# Swapping side chains on a minibinder against a carrier domain

The target is a carrier domain-containing protein from Enterobacterales, and the sequence here may be just one domain of it.

Target sequence: MVQPNDSVPEAHNYAALEALILEKLALQLMTPTTLAADVPFSSLGVDSVGVVILVAELESTLDFVFNPEDLDMKYFSNAASLAALLGEKYHLTGPQA

Starting minibinder, 87 residues: SPELLEAVQALIMQVLVDARDRMVAVQNRPELSSEEKRELFEEIHEDALDRIEELREEYGGGDESINRAVDDALELAGYIYRWHLEQ

Backbone model:
């Protein structure tokens, strides 16, 4: 059971979103290696189409639709930056268990 | 029809993957100047947009789900283009 953090929850508590993003990337890359949230997607071999796949997986899993203006490299640089977008703009917290 | 939507989405993915593969091939040509690469990226992008719009003409037929999938595909094609311009 995931408990909410009562200090600065949305701005600093994106761990569940980061974990989801990293899970989807690990599946796409077919690697059992634990991935870090601050590692650039490009250094993992994730290219433009890899991002397109990630977008589709996240929209499906979290039941939302990205605004076109947010399909931008500044948000899709690593799992931390993408999780911050999802938490701050879309008010998502993660998948429900 | 959900079967038709799935087929259109698969065709869209083929267009996006082809655009990416063509842009990678251009990026890997050392004989091309940066300006020549940008011109070829633009041509590849325009071709991808044309191919996606052809799917609307062929299958859209007032179908809201297919027209939405095409609109989304145009935005994703734009993301692919910008990604390669900024590499």
């Amino acid at each position: 059971m995931v408990q909410p953090n009562d200090s600065v929850p949305e701005a600093h508590n994106y761990a569940a979103l980061e974990a989801l993003i990293l899970e989807k990337l690990a599946l796409q890359l077919m690697t059992p290696t634990t991935l870090a949230a601050d590692v650039p997607f490009s250094s993992l071999g994730v290219d433009s189409v890899g991002v397109v796949i990630l977008v589709a997986e996240l929209e499906s899993t979290l039941d939302f639709v990205f605004n076109p203006e947010d399909l931008d490299m500044k948000y899709f640089s690593n799992a931390a930056s993408l999780a911050a977008l999802l938490g701050e703009k879309y008010h998502l917290t993660g998948p429900q268990a | 029809s959900p079967e038709l939507l799935e087929a259109v989405q698969a065709l869209i993915m083929q267009v996006l993957v082809d655009a990416r593969d063509r842009m990678v091939a251009v990026q890997n040509r050392p004989e091309l100047s940066s300006e020549e690469k940008r011109e070829l990226f633009e041509e590849i992008h325009e071709d991808a947009l044309d191919r996606i719009e052809e799917l609307r003409e062929e299958y859209g037929g007032g179908d809201e789900s297919i027209n939405r999938a095409v609109d989304d595909a145009l935005e994703l094609a734009g993301y692919i283009y910008r990604w390669h311009l900024e590499q």

The site on the target is largely helical. It offers hydrophobic side chains, including V49, V51, V52, I53, V55 and P68, alongside polar S48 and acidic E59 and E69. Loops contribute D47, L71, D72 and M73. The binder faces this surface with its first and third helices.

Every structure and every effect on binding described here is computed, not measured. Each mutant is built from the working design, meaning the best so far, and compared with it.

## V17W

Binder V17, in helix 1, rests against target V49. Is tryptophan here a good idea or a bad idea for binding?

A bad idea: predicted binding drops steeply, and the mutant has no reliable placement on the target. The indole is probably too bulky for a space that suits valine.

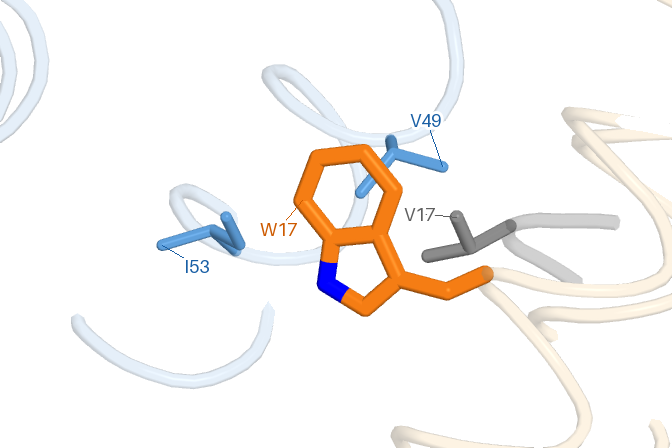
V17W beside target V49 and I53, with the old side chain gray, the new one orange and target residues blue. Only one of the repeated predictions is pictured each time, with dashes for its possible hydrogen bonds; only those that persist from model to model count as bonds in the text.

## E75Q, L76M and R82T

In binder helix 3, E75 touches target P68, L76 touches target V52, and R82 hydrogen-bonds to the backbone of target L71. If we introduce all three swaps, what happens to binding?

It is predicted to decrease sharply. Q75 keeps its contact and M76 adds target V55, but T82 has no lasting partner. The lost hydrogen bond is a plausible cause, though the three effects cannot be separated.

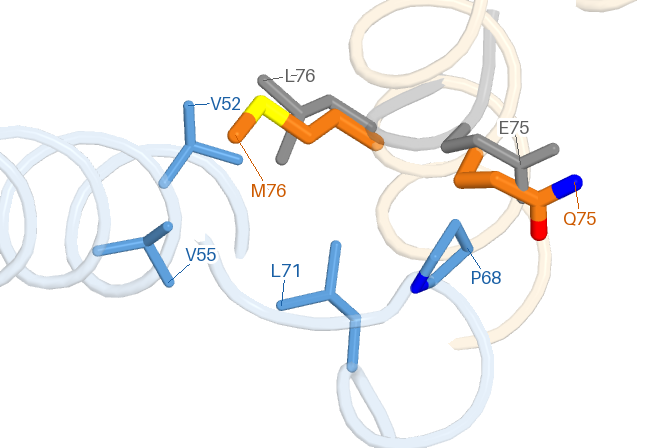
L76M and E75Q with target V52, V55, P68 and L71.

## R20T, W83L and H84S

Binder R20 forms a salt bridge with target D47 and leans on target V49. Binder W83 covers target D47, S48 and M73, while binder H84 hydrogen-bonds to that serine. Which direction does affinity move when all three shrink?

Far downward, in the prediction. No convincing complex emerges, perhaps because several contacts around target D47 and S48 are disturbed at once.

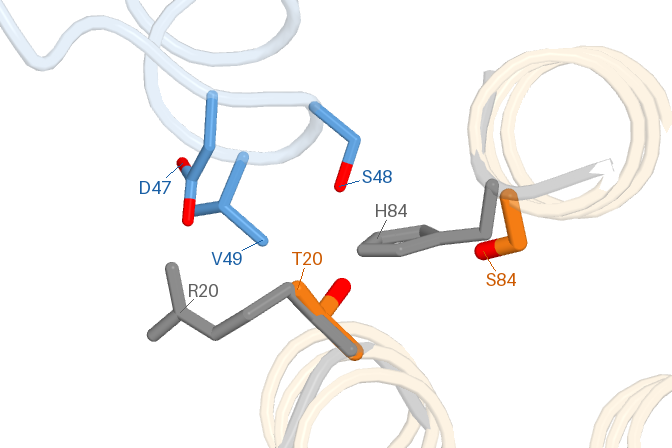
R20T and H84S, laid onto the earlier design's pose, near target D47, S48 and V49.

## R20K

Lysine keeps the positive charge with which binder R20 meets target D47. Good idea or bad?

Bad: computed binding falls a long way, and the binder's position becomes uncertain. Charge alone seems insufficient. Arginine's flat guanidinium reaches farther and can offer a carboxylate paired hydrogen bonds, a geometry lysine cannot copy.

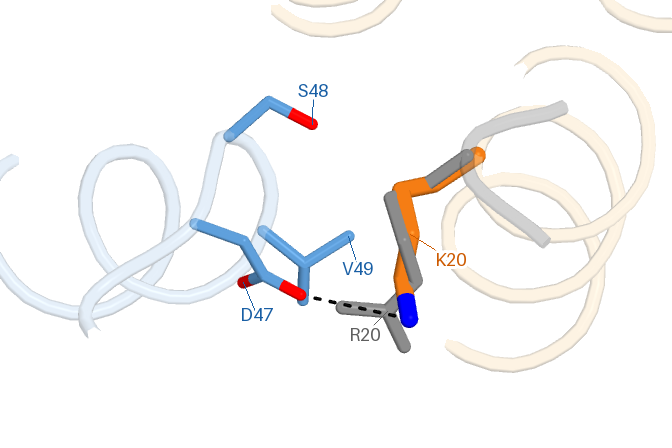
R20K with target D47, S48 and V49.

## Y79R, W83K and E86F

Binder Y79 lies against target V51, L71, D72 and M73. Binder W83 spans target D47, S48 and M73, and binder E86 grazes that methionine. What happens to binding with these three swaps?

Modelled binding decreases greatly, with no dependable docking. Putting two charges where aromatic rings cover a partly greasy surface is probably costly, although no single swap can be blamed.

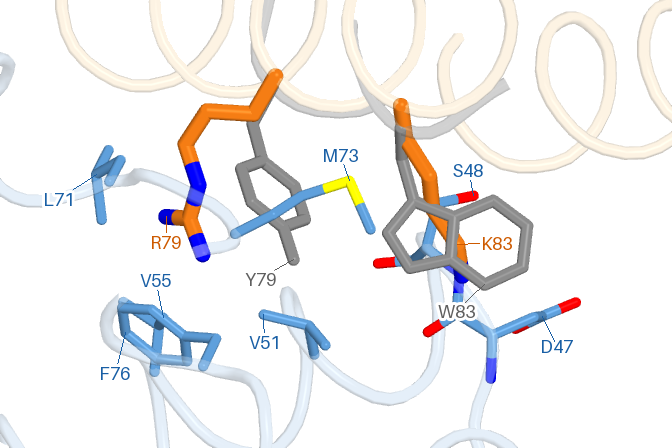
Y79R and W83K, laid onto the earlier design's pose, with target residues including D47, V51, L71 and M73.

## L16A, V17M and H84N

Binder L16 brushes target V49 and V52, binder V17 sits against target V49, and binder H84 bonds to target S48. Where does affinity go with this mutant?

Steeply downward, by prediction. The binder finds no clear seat, so there are no new contacts to tell us whether altered packing or the histidine's removal matters more.

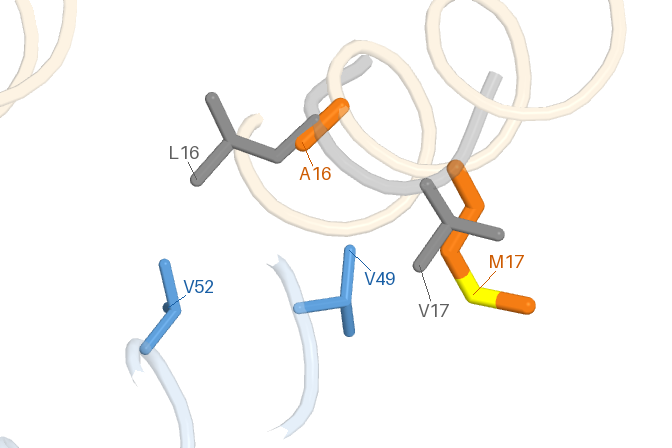
L16A and V17M, laid onto the earlier design's pose, beside target V49 and V52.

## R20N

Asparagine can donate hydrogen bonds. Is it a good replacement for binder R20, the partner of target D47 and V49?

No, predicted binding drops heavily, and no trustworthy arrangement appears. Short and neutral, asparagine cannot form the salt bridge and probably falls short of the valine too.

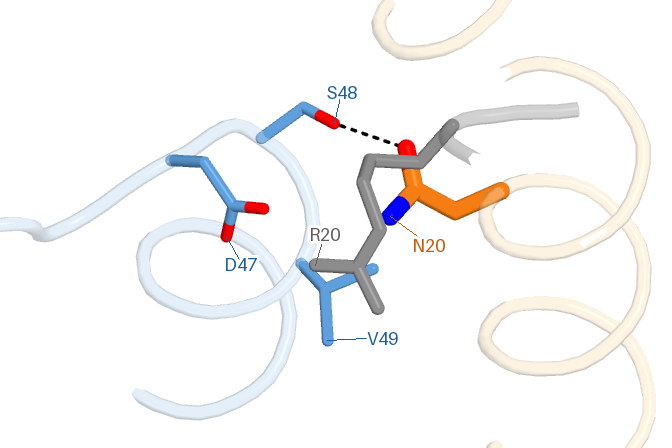
R20N with target D47, S48 and V49.

## W83F

Suppose we put phenylalanine at binder position 83, where tryptophan touches target D47, S48 and M73. What happens to binding?

It is predicted to increase, and W83F enters the working design. The smaller ring keeps the same partners, while binder Y79 gains contact with target S48. A more compact aromatic may let helix 3 settle closer.

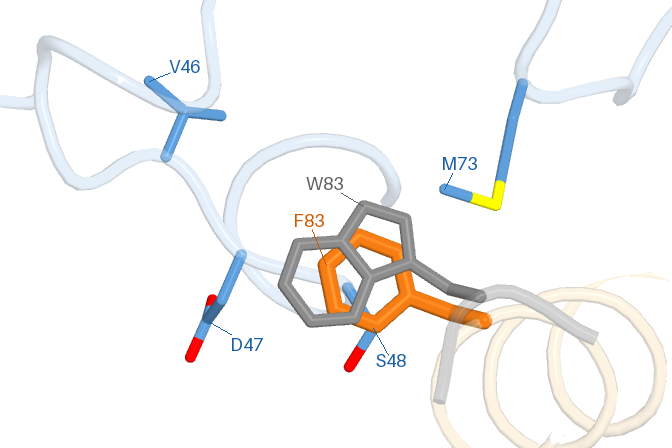
W83F with target V46, D47, S48 and M73.

## R20M, R82I and E86Q

Binder R20 pairs with target D47, binder R82 bonds to the backbone of target L71, and binder E86 now rests on target M73. Which way does affinity move when all three become neutral?

Expected affinity moves far downward, with no settled binding mode. Since both single swaps at position 20 fare badly, R20M is a reasonable suspect, but the others may contribute.

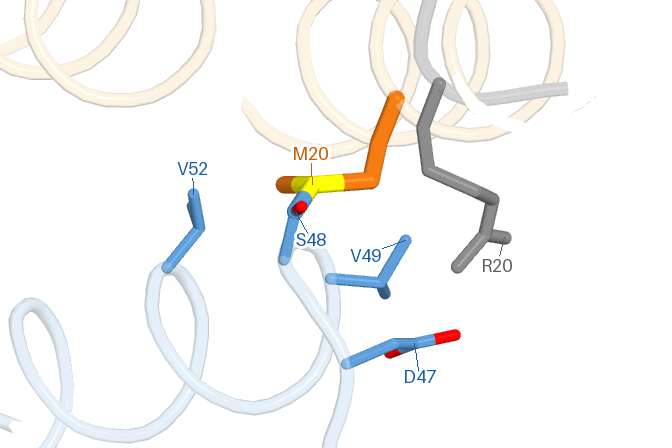
R20M with target D47, S48, V49 and V52.

## I80L

Binder I80 nestles against target S48 and V52. Is its isomer leucine a good idea or a bad one?

A bad one here: predicted binding drops sharply. L80 touches target S48 and V49, and the binder shifts. Binder V17 leaves target V49, and binder E75 leaves target P68 and approaches target E59. Different branching may force the move, and the neighboring negative charges may add a penalty.

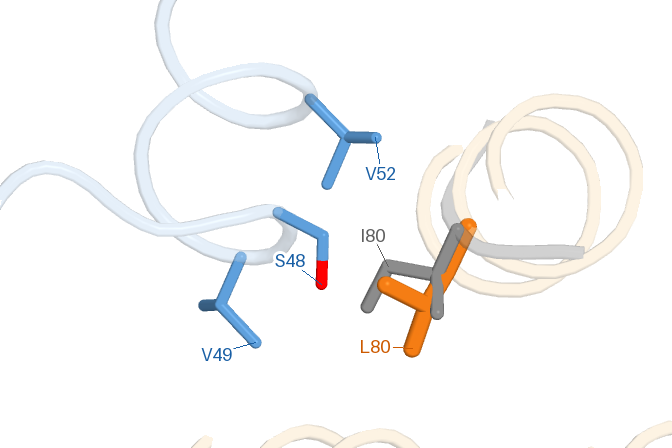
I80L with target S48, V49 and V52, the old binder laid onto the new pose.

## R20P, I80V and F83H

Binder R20 meets target D47 and V49, binder I80 meets target S48 and V52, and binder F83 meets target D47, S48 and M73. What do these three swaps do to binding?

Computed binding decreases drastically, and the complex cannot be placed with confidence. Proline removes the salt bridge and may distort helix 1, though its share of the damage is unknown.

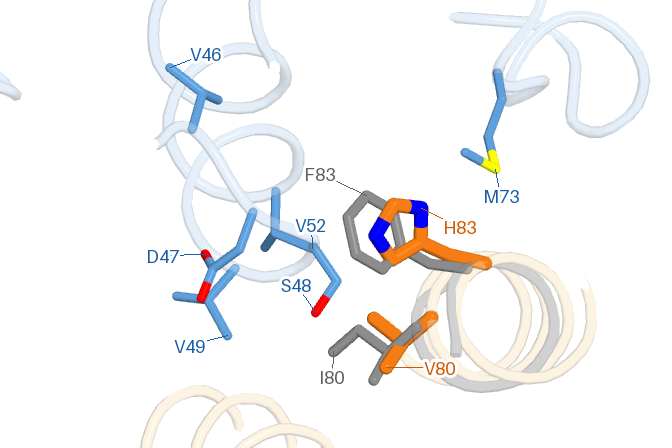
F83H and I80V, laid onto the earlier design's pose, with target residues including D47, S48, V52 and M73.

## Y79V

Binder Y79 reaches target S48, V51, L71, D72 and M73. In which direction does valine take affinity?

A long way down, the prediction says. Of those target residues, valine retains only V51 and L71. Binder L76 and F83 pick up contacts, but these apparently cannot replace the tyrosine's broad coverage.

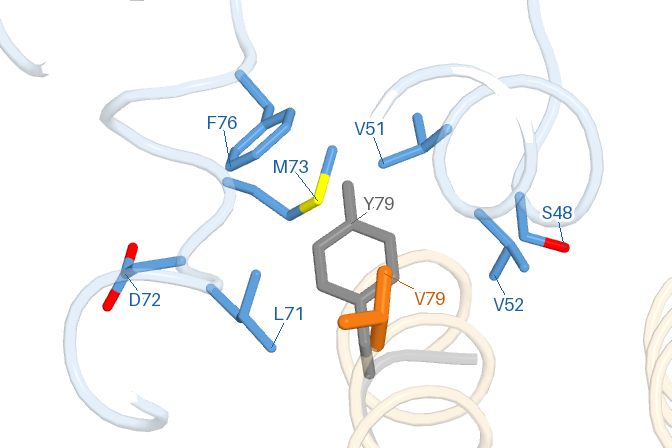
Y79V with target residues including S48, V51, L71, D72 and M73.

## E75A

Binder E75 lies against target P68. Is trimming it to alanine a good idea or a bad idea?

A good idea: predicted affinity rises, and E75A joins W83F in the working design. Alanine still touches the proline, and binder M13 gains contact with target V52. A methyl group seems enough here, and shedding a negative charge may help against an acidic site.

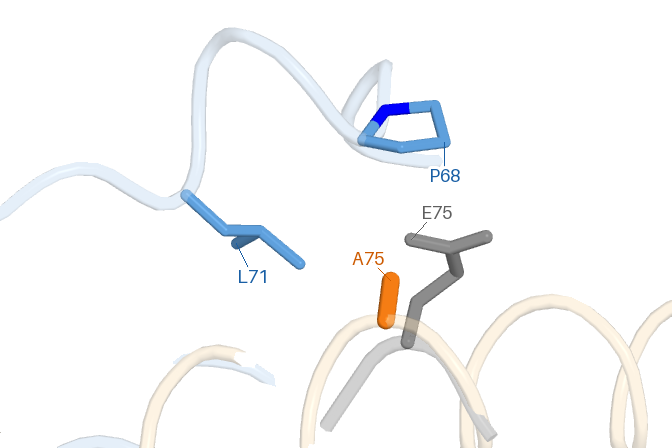
E75A with target P68 and L71.

## I80L alongside A75

Binder I80 still touches target S48 and V52, but position 75 is now neutral. What happens if we introduce leucine this time?

Modelled binding again decreases sharply. The binder shifts, L80 trades target V52 for V49, and binder M13 and V17 lose their contacts. Repulsion from binder E75 is therefore unlikely to explain the earlier result fully.

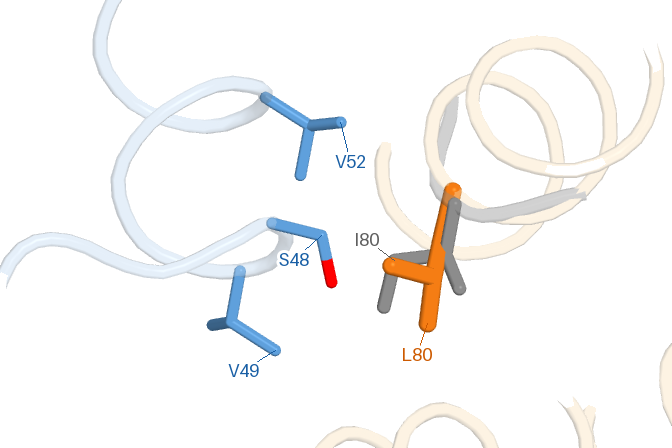
I80L near target S48, V49 and V52, with the old binder laid onto the new pose.

## E86N

Binder E86, near the end of helix 3, rests on target M73. Which way does affinity move with asparagine?

Far downward, as computed. N86 hydrogen-bonds to the backbone of target P68 and L71, and in a shifted pose binder Y79 bonds to target E59. Meanwhile binder M13 and V17 lose their hold. With gains and losses mixed, the contacts do not clearly explain the drop.

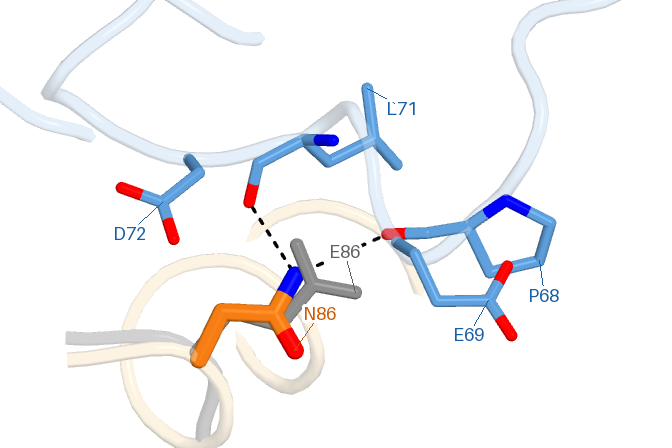
E86N with target P68, E69, L71 and D72, the old binder laid onto the new pose.

## R82F

Binder R82 donates a hydrogen bond to the backbone of target L71. Is phenylalanine a good idea or a bad one?

A bad one, with a large predicted loss. The ring only skims target M73. Despite new contacts elsewhere, binder Y79 loses target L71 and binder F83 loses target M73. The arginine may help hold this loop against both aromatics.

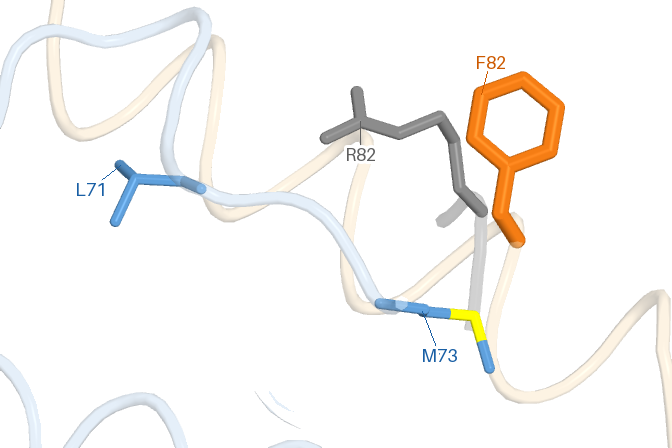
R82F with target L71 and M73.

## F83T

Binder F83 covers target D47, S48 and M73. If we bring in threonine, what happens to binding?

It is expected to decrease. T83 reaches only the methionine, and the hydrogen bond between binder H84 and target S48 disappears. Threonine is probably too small to fill the ring's place and support its neighbor.

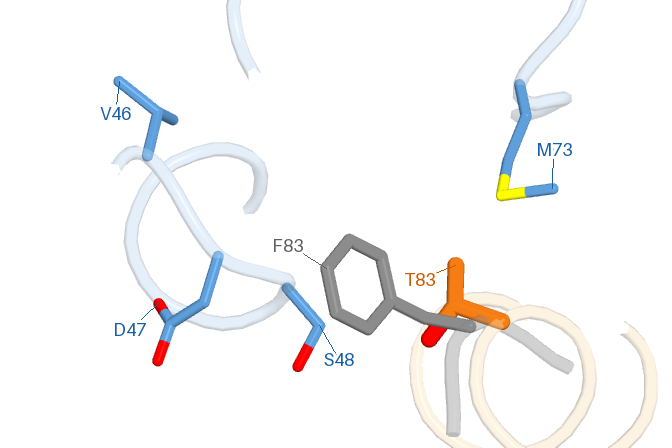
F83T with target V46, D47, S48 and M73.

## F83R

Arginine would put a positive charge where binder F83 meets target D47, S48 and M73. Where does affinity head?

Sharply downward, in the prediction. R83 touches target S48 and M73 and bonds to the backbone of target V46, but forms no salt bridge with target D47. The position seems to prefer a ring to a charge left unpaired.

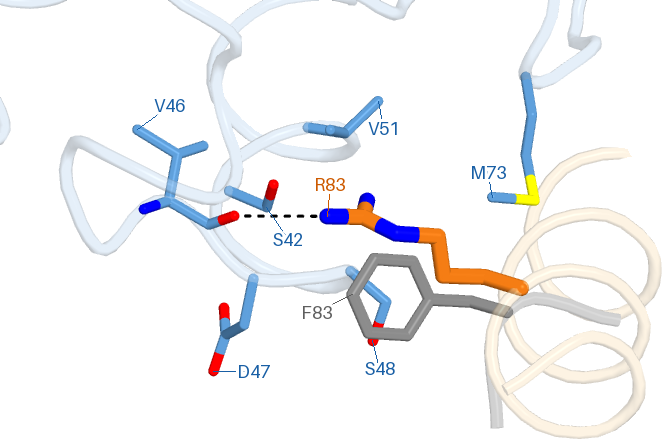
F83R with target residues including V46, D47, S48 and M73.

## F41M, I80L and E86N

Binder F41, in helix 2, has no consistent contact with the target. Binder I80 touches target S48 and V52, and binder E86 touches target M73. Are the three swaps together a good idea or a bad idea?

A good idea: predicted affinity rises, and all three enter the working design. The pose shifts, so that L80 touches target S48, V49 and V52 together, N86 bonds to the backbone of target P68 and L71, and binder L76 gains target I53. Binder M13 and V17 lose their contacts, and M41 makes no steady one.

I80L and E86N each fare badly alone, so they may suit the shifted pose jointly, or M41 may adjust the binder's own packing. No mutant separates these possibilities.

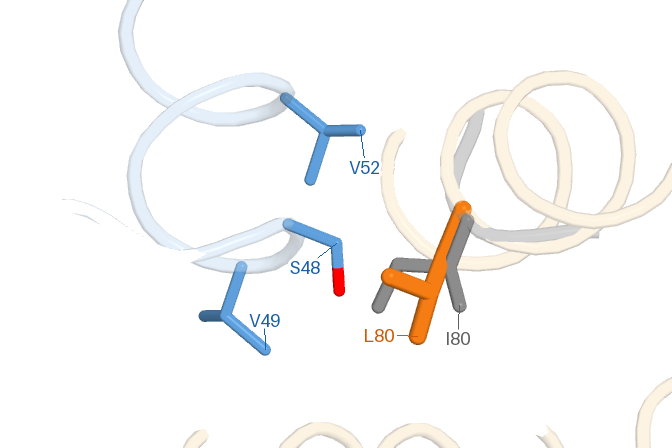
I80L beside target S48, V49 and V52, the old binder laid onto the new pose.

## What this target wants

The best design carries F41M, E75A, I80L, W83F and E86N. It is predicted to bind far better than the start, with a confidently modelled interface.

Final sequence: SPELLEAVQALIMQVLVDARDRMVAVQNRPELSSEEKRELMEEIHEDALDRIEELREEYGGGDESINRAVDDALALAGYLYRFHLNQ

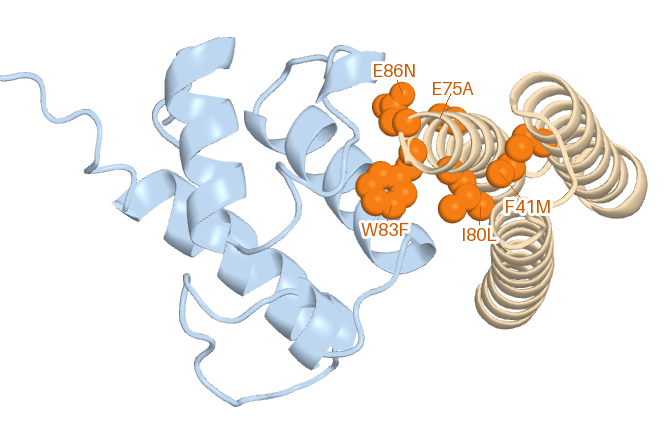
The whole final complex, with the target pale blue, the binder pale orange and side chains that differ from the start as orange spheres.

The predictions favor arginine at binder position 20, paired with target D47, and two aromatics on helix 3. Binder Y79 ends up across target V52, V55, A56 and L71, hydrogen-bonded to target E59. At binder position 83, phenylalanine does best of the residues tried, covering target S48, V51 and the loop from L71 to M73.

Aliphatic side chains at binder positions 76 and 80 cover the patch around target V52, and alanine is preferred to glutamate at binder position 75. Polar residues complete the interface: binder H84 bonds to target S48, while binder R82 lies against target P68 and L71, whose backbone binder N86 engages.

The predictions discourage replacing binder R20, even with lysine, along with tryptophan at 17, valine at 79, phenylalanine at 82, and a small or charged residue at 83. They favor binder L80 and N86 only in combination, as tried with M41, so a swap is best judged in the design that will carry it.